# Fitting a minibinder to an ESAT-6-like protein

The target is an ESAT-6-like protein from Micrococcales, or possibly one domain of it. Its binding site is a long, mostly helical surface that mixes leucines and aromatic rings with small, polar and charged residues.

Target sequence: MTNLNVSYGELNAAGTQLDNGRADLEGKLSELQRQIQSLVASGYVTDSSSKAFESEYAQFTQGAQQAVSGLEGLAAYLRHASQTLESTDQQLASKLGK

Starting design, an 83-residue minibinder: SEVAREALREQSALSLALDMLMQAFSEIEDGKSTPEVRAERTAEVRAAKARFERETFGGPIAELIVAAFEFLLRVYRQLDEAD

Predicted structure:
Amino acid sequence: MTNLNVSYGELNAAGTQLDNGRADLEGKLSELQRQIQSLVASGYVTDSSSKAFESEYAQFTQGAQQAVSGLEGLAAYLRHASQTLESTDQQLASKLGK
Amino acid sequence: SEVAREALREQSALSLALDMLMQAFSEIEDGKSTPEVRAERTAEVRAAKARFERETFGGPIAELIVAAFEFLLRVYRQLDEAD
Repeated sequence: MTNLNVSYGELNAAGTQLDNGRADLEGKLSELQRQIQSLVASGYVTDSSSKAFESEYAQFTQGAQQAVSGLEGLAAYLRHASQTLESTDQQLASKLGK
Repeated sequence: SEVAREALREQSALSLALDMLMQAFSEIEDGKSTPEVRAERTAEVRAAKARFERETFGGPIAELIVAAFEFLLRVYRQLDEAD
């Protein structure tokens, strides 16, 4: 069945988009954490509430970094799947050309 | 594939929420969160938080974003009280 309608080009493009999105999310999460830490350190909010929130936020950001790494794994998987399909097509074309 | 499309949709929703938060916090940091700007942002932030909670996929990034929305609204309340 040569007409699977899932082109390896589309899989590779999706993997690239996911990887770009992952990198974008990592950068934004880092900047957001810096912004919150800066505001807490500057005293823009009440003293006791700010300290409690900063601790909870640091805890959540650790989990978020792990989740972003998981998105990297999905992007790599899609790119690998694309490469596998492309190699299979090339093998079939080579056999026919021989 | 449907998995890739759902993952891309999730990334987009998370990215948009983070953009809103980063812009609002940047305004506060830069001293640009005047009462007029804050009033506009409060409405936008509340709407964005409600939309995000309805559409959330769950997980640590989503929980972080909700917590950041709540922190931002707390900062706005304290700034309003100072005015």

The binder meets the site with its first and third helices. Initially, helix 1 runs along the target from Q17 to Y44, while helix 3 reaches target residues including F53, F60 and A67. All structures and binding outcomes here come from computer predictions of the complex, with nothing measured experimentally.

Each variant is built on the best design so far and compared with it. Changes always refer to the binder.

## 1. M22W + P60H

Does M22W + P60H strengthen predicted binding to the target?

Prediction: No, binding gets weaker. On binder helix 1, M22 lies against target K28, E31 and Q35, whereas tryptophan only grazes L32 and Q35. On helix 3, P60 rests on target G63 and A67, while histidine just brushes Q66. The binder shifts, suggesting that one or both larger rings fit poorly. The starting design stays.

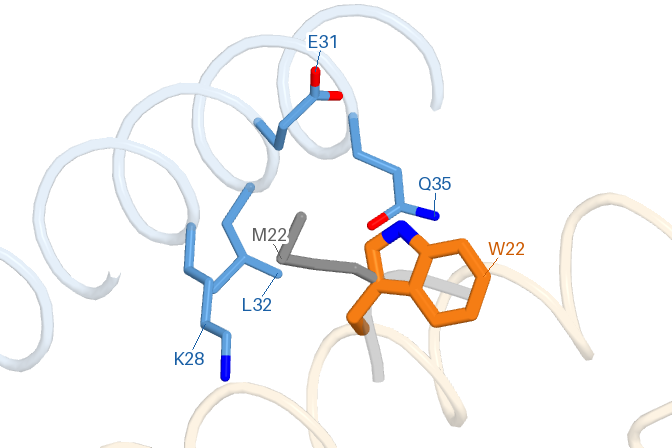
M22W near target K28, E31, L32 and Q35, with the old side chain in gray, the new one in orange and target residues in blue. Each close-up shows one of several predicted models, with close polar atoms joined by dashes; the discussion ignores those that don't recur across predictions.

## 2. E63N + L64F

Is the binder expected to be worse after E63N + L64F?

Prediction: No, it binds about the same. Binder position 63 loses its contact with target F60. Next door on helix 3, phenylalanine keeps leucine's contacts with target L29 and F60, trading Y57 for L32 and A64. A larger hydrophobic residue seems tolerated in this arrangement, but neither change is kept.

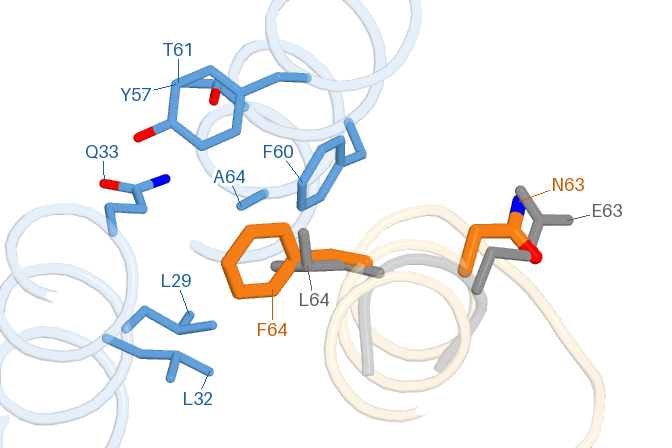
E63N + L64F beside target L29, L32, Y57, F60 and A64.

## 3. L8H + E29K

With L8H + E29K, is modelled binding tightened or loosened?

Prediction: Tightened, by the look of it. Early in helix 1, binder L8 touches target Q17 and L18, and its histidine replacement hydrogen-bonds to Q17. At the far end, lysine gives up glutamate's salt bridge to target R34 but keeps a hydrogen bond to S38.

The binder also repositions, bringing its L18 against target L32 and F60, and its Q11 against target L71. That added packing may explain the gain, though neither change can be credited alone. Both are carried forward.

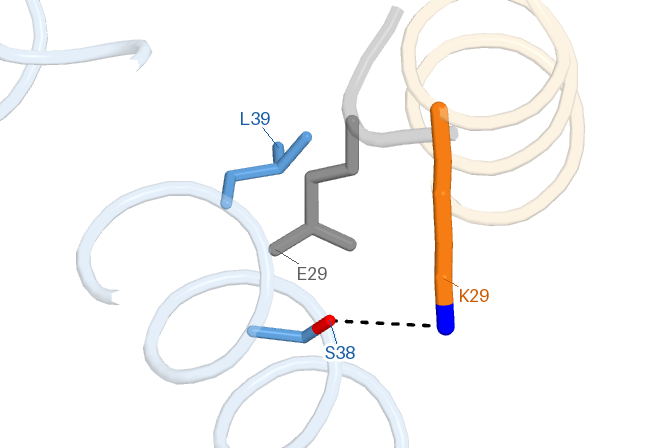
E29K near target S38 and L39, with the old binder overlaid on the new pose.

## 4. L21A + I61D

Does L21A + I61D strengthen computed binding?

Prediction: No, binding gets much weaker. Binder L21, on helix 1, now sits among target L32, Y57 and F60, and alanine reaches only L32. On helix 3, I61 covers target A67, G70 and L71, while aspartate retains only G70. Lost aromatic contacts and a charge facing a nonpolar patch could both be costly. The pair is dropped.

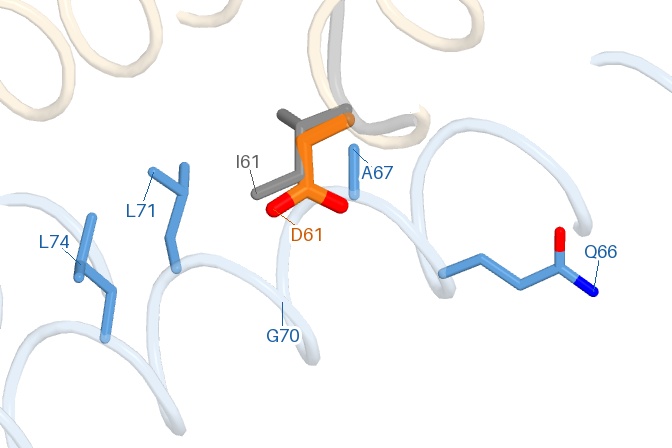
I61D beside target Q66, A67, G70, L71 and L74.

## 5. L21K + L79A

Is L21K + L79A predicted to bind worse than the best design so far?

Prediction: Yes, far worse. Lysine at binder position 21 keeps target L32 but loses Y57 and F60, just as alanine does. Late in helix 3, L79 only skims target Y44, and A79 has no stable contact. Position 21 is the likelier cause, since its hydrophobic surroundings should disfavor a charge. Neither change stays.

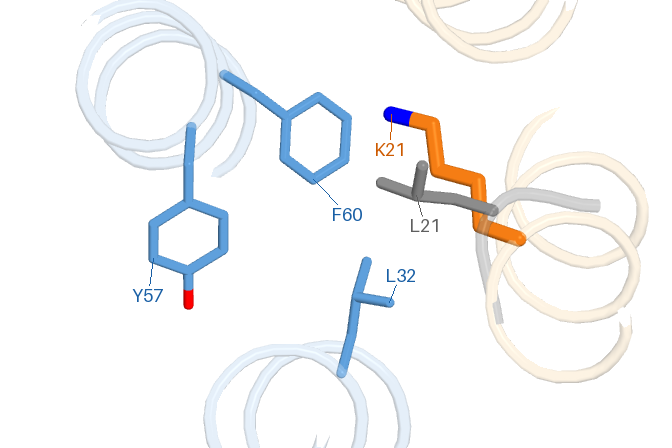
L21K among target L32, Y57 and F60.

## 6. F25V + F71E

With F25V + F71E, does the modelled grip tighten or loosen?

Prediction: It appears to loosen greatly. Binder F25, on helix 1, spans target L32, Q35, I36, L39, F53 and Y57, of which valine reaches only Q35 and I36. On helix 3, F71 lies against target E56, Y57 and F60. Glutamate finds no lasting partner there, perhaps because it lacks the ring and brings a negative charge near E56. Both phenylalanines are retained.

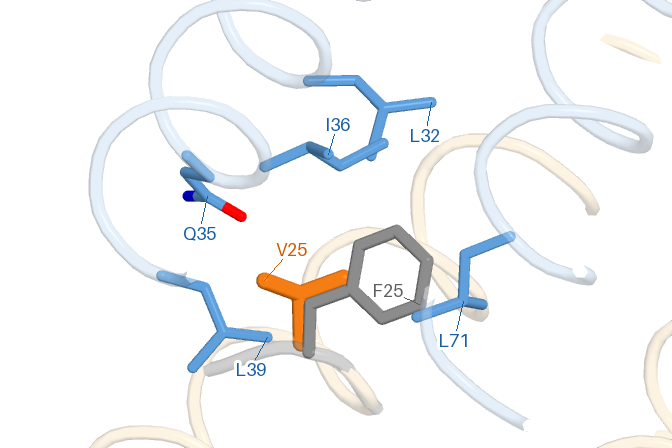
F25V near target L32, Q35, I36 and L39, with the old binder superimposed on the new pose.

## 7. K29I + A68H

Does K29I + A68H make predicted binding stronger?

Prediction: No, it becomes much weaker. Isoleucine swaps lysine's hydrogen bond to target S38 for contact with Q35. On helix 3, binder A68 rests on target F60, and histidine reaches L32 and I36 as well. However, binder L18 loses target L32 and F60, so the bulky, polar ring may be disturbing the hydrophobic center. The variant is set aside.

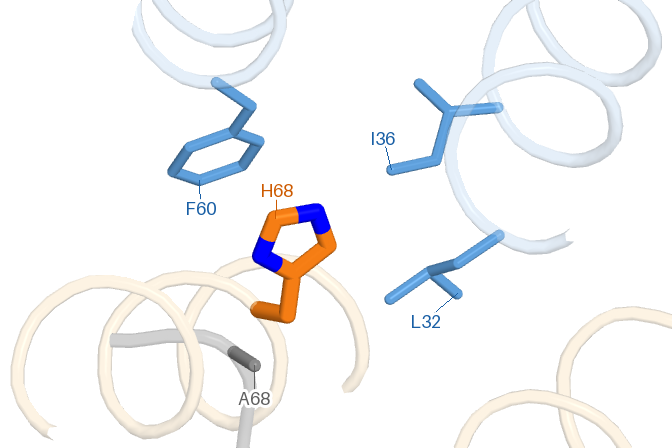
A68H among target L32, I36 and F60, with the old binder overlaid on the new pose.

## 8. L21A + I61P

Is the binder computed to be worse after L21A + I61P?

Prediction: Yes, by a wide margin. Alanine at binder position 21 again misses target Y57 and F60. Proline loses isoleucine's contacts with target G70 and L71 and scarcely meets A67. It also lacks a backbone hydrogen-bond donor and might alter helix 3 locally. The effects cannot be separated, and neither change is kept.

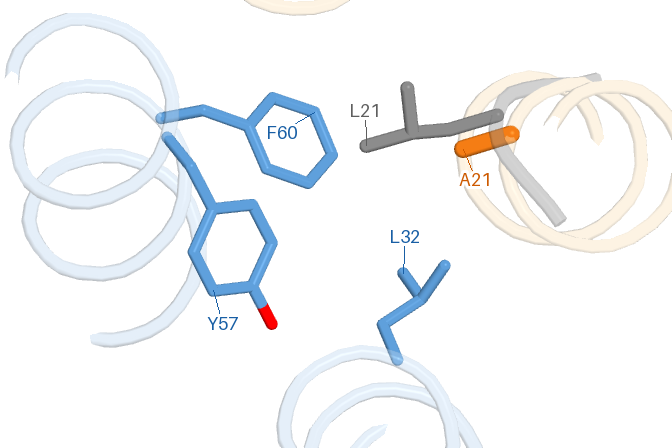
L21A beside target L32, Y57 and F60.

## 9. E10Q + K29E

With E10Q + K29E, is predicted binding tighter or looser?

Prediction: Looser, it seems. On helix 1, binder E10 only brushes target L71 and L74, and glutamine makes no consistent contact. Glutamate at position 29 regains the salt bridge to target R34 in place of the hydrogen bond to S38. Meanwhile, binder L18 loses target L32 and F60, suggesting that the bridge does not make up for central packing. E10 and K29 remain in the binder.

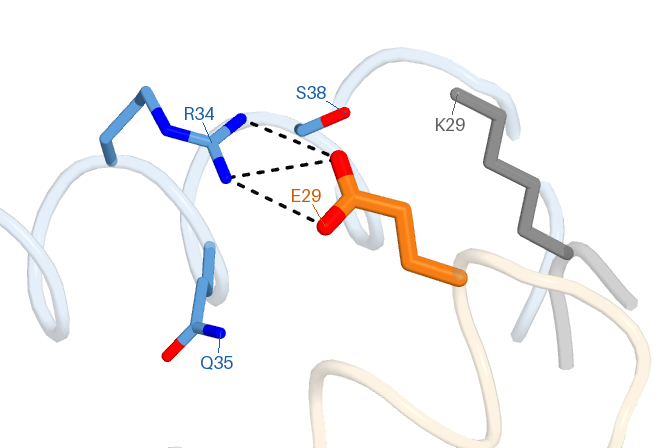
K29E near target R34, Q35 and S38, with the old binder placed on the new pose.

## 10. S15Y + F25L

Does S15Y + F25L strengthen modelled binding?

Prediction: No, it weakens sharply. Before these helix 1 changes, binder S15 hydrogen-bonds to target K28 and binder F25 fills a broad hydrophobic patch. The variant cannot be placed reliably on the target, so there are no new contacts to explain the result. Crowding by tyrosine and leucine's shorter reach are only possibilities. Both changes are discarded.

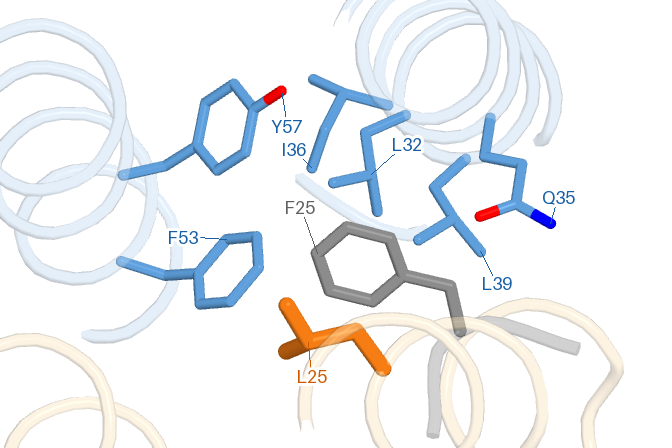
F25L near target L32, I36, L39, F53 and Y57, with the variant overlaid on the earlier design's pose.

## 11. H8E + L64E

Is H8E + L64E expected to bind worse than the best design so far?

Prediction: Yes, much worse. Binder position 8 trades its hydrogen bond to target Q17 for contact with target L18. Binder L64 lies across target G63, Q66 and A67, whereas glutamate meets F60 and G63, which offer little to offset a charge. That mismatch may contribute, along with binder L18 again losing target L32 and F60. The pair is dropped.

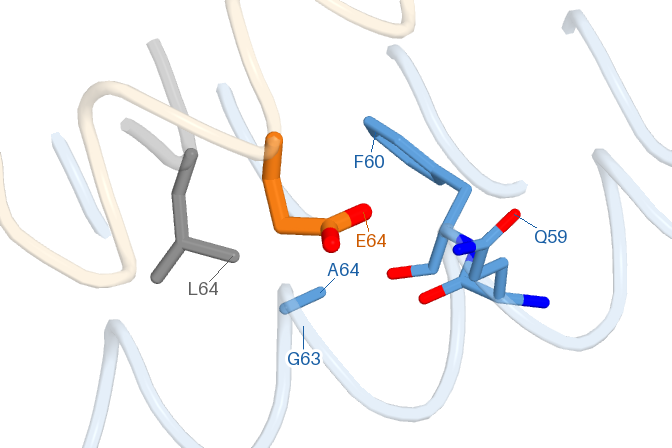
L64E beside target Q59, F60, G63 and A64, with the old binder superimposed on the new pose.

## 12. A7L + L64A

With A7L + L64A, is computed binding tightened or loosened?

Prediction: Loosened considerably, by the look of it. On helix 1, binder A7 touches target L18, and leucine extends to L74 and L78 too. At position 64, however, alanine loses target Q66 and hardly reaches G63 and A67. Such small target residues probably need a sizable binder side chain to close the gap. Neither change is carried forward.

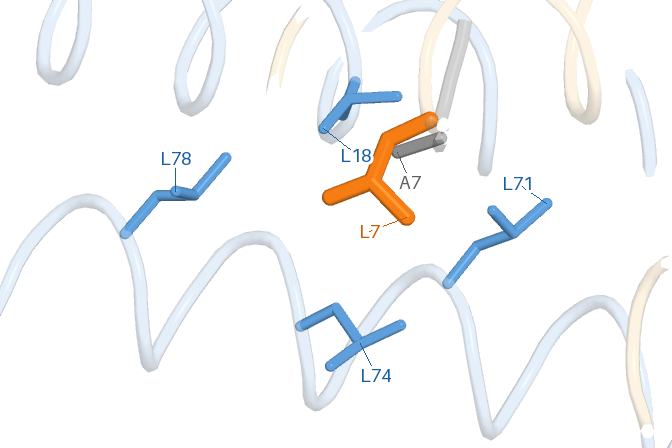
A7L among target L18, L71, L74 and L78.

## 13. H8L + F25G

Does H8L + F25G strengthen the predicted interaction?

Prediction: No, it gets far weaker. Leucine at binder position 8 contacts target A14, Q17 and L18 but cannot make histidine's hydrogen bond. Glycine removes the side chain at position 25, leaving only faint contact with target Q35 and L39. The vacated hydrophobic patch and glycine's tendency to destabilize helices are plausible causes. The best design so far stands.

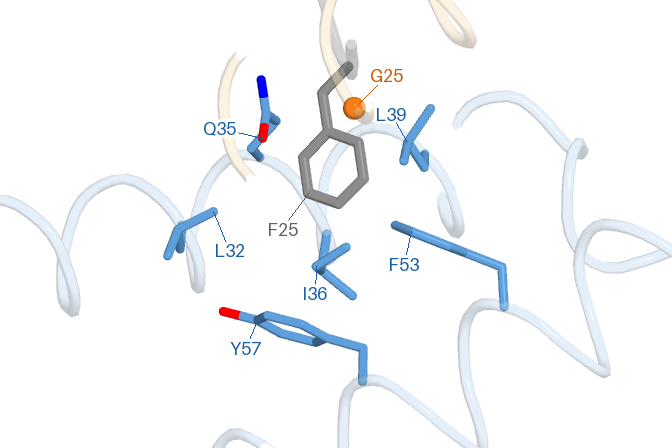
F25G beside target L32, Q35, I36, L39, F53 and Y57.

## 14. E10N + F71Y

Is the binder predicted to be worse after E10N + F71Y?

Prediction: Yes, it binds far worse. Asparagine loses only glutamate's glancing contacts with target L71 and L74. Tyrosine adds just a hydroxyl to binder F71, yet the ring leaves target E56, Y57 and F60 for F53 and S50, hydrogen-bonding to the serine. The binder shifts, and its L18 and L21 both lose target F60. The new bond seems poor compensation, and the variant is set aside.

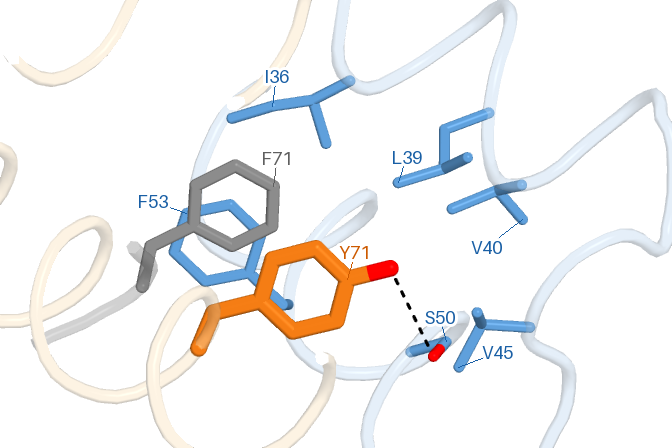
F71Y near target I36, V45, S50 and F53, with the old binder overlaid on the new pose.

## 15. E27D + Q78R

With E27D + Q78R, does modelled binding tighten or loosen?

Prediction: It appears to tighten. Late in helix 3, binder Q78 only grazes target F53 and E56. Arginine settles against F53 and forms a salt bridge with E56, which suits its long chain and positive tip. At the site's other end, binder A4 and A7 gain target L78 and L74, respectively.

Position 27, on helix 1, has no stable target contact before or after. Arginine is therefore the likelier contributor, although it is not tested alone. Both changes are carried forward.

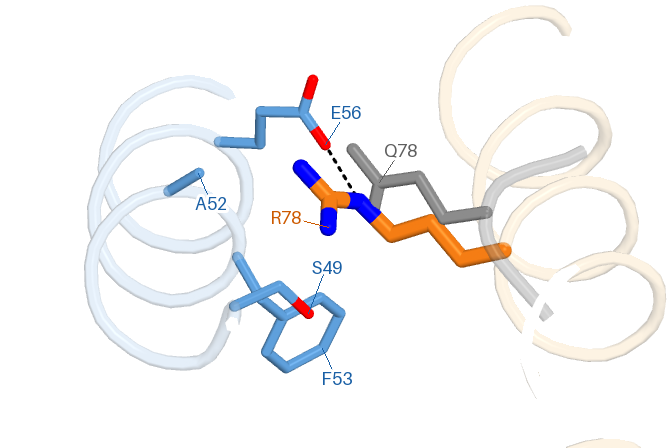
Q78R beside target S49, A52, F53 and E56.

## 16. F71Y + R78Q

Does F71Y + R78Q strengthen computed binding?

Prediction: No, binding gets much weaker. Tyrosine again sits by target S50 and F53, losing E56, Y57 and F60. Glutamine gives up arginine's salt bridge, instead touching target V45 and hydrogen-bonding to D47. Both variants containing F71Y shift and fare poorly, which points to the hydroxyl, though losing arginine may add to the cost. Neither change is kept.

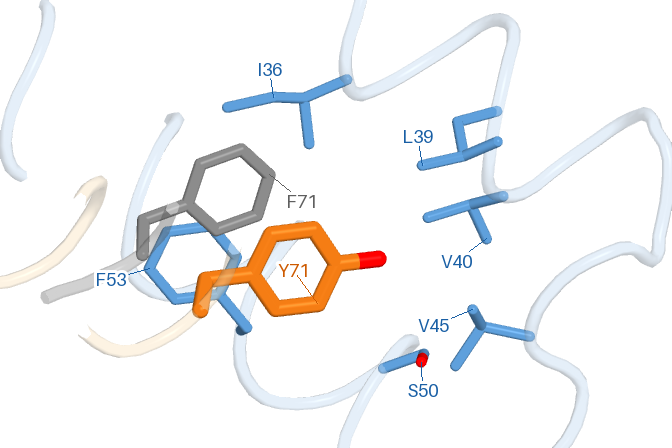
F71Y among target I36, L39, V45, S50 and F53, with the old binder placed on the new pose.

## What this target wants from a binder

The best design overall is variant 15, which carries L8H + E27D + E29K + Q78R. It is predicted to bind far better than the start, with a confidently modelled interface.

Final sequence: SEVAREAHREQSALSLALDMLMQAFSDIKDGKSTPEVRAERTAEVRAAKARFERETFGGPIAELIVAAFEFLLRVYRRLDEAD

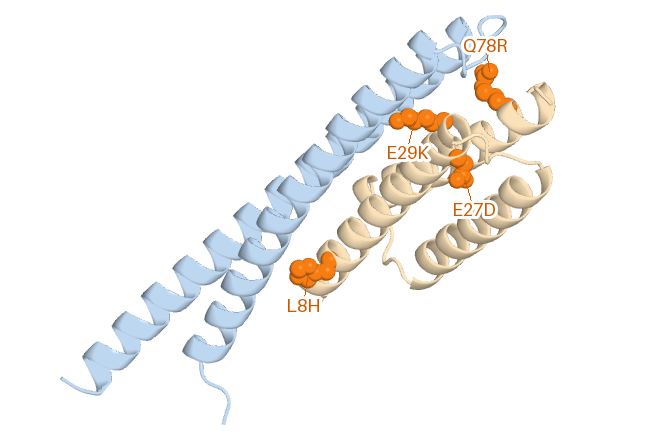
The final complex, with the target in pale blue, the binder in pale orange and side chains that differ from the start as orange spheres.

The predictions favor a hydrophobic center, with binder leucines at 18 and 21 and phenylalanines at 25 and 71 covering the patch around target L32, F53, Y57 and F60. Beside them, binder position 68 seems best left small. Binder positions 61 and 64 appear to need substantial nonpolar side chains against the small residues around target A67.

Around that center, the favored design uses complementary polar groups: binder S15 and D19 meet target K28, while binder R74 and R78 pair with target E56. Binder H8 and K29 are favored together, possibly for how they seat the binder, since their hydrogen bonds do not persist in the final model.

Because the changes come in pairs, lessons about single positions remain inferences. The predictions nevertheless argue against shrinking or adding charge at binder positions 21, 61 and 64, removing the ring at 25, or making 71 more polar. A new hydrogen bond or salt bridge looks worthwhile only when the central packing survives.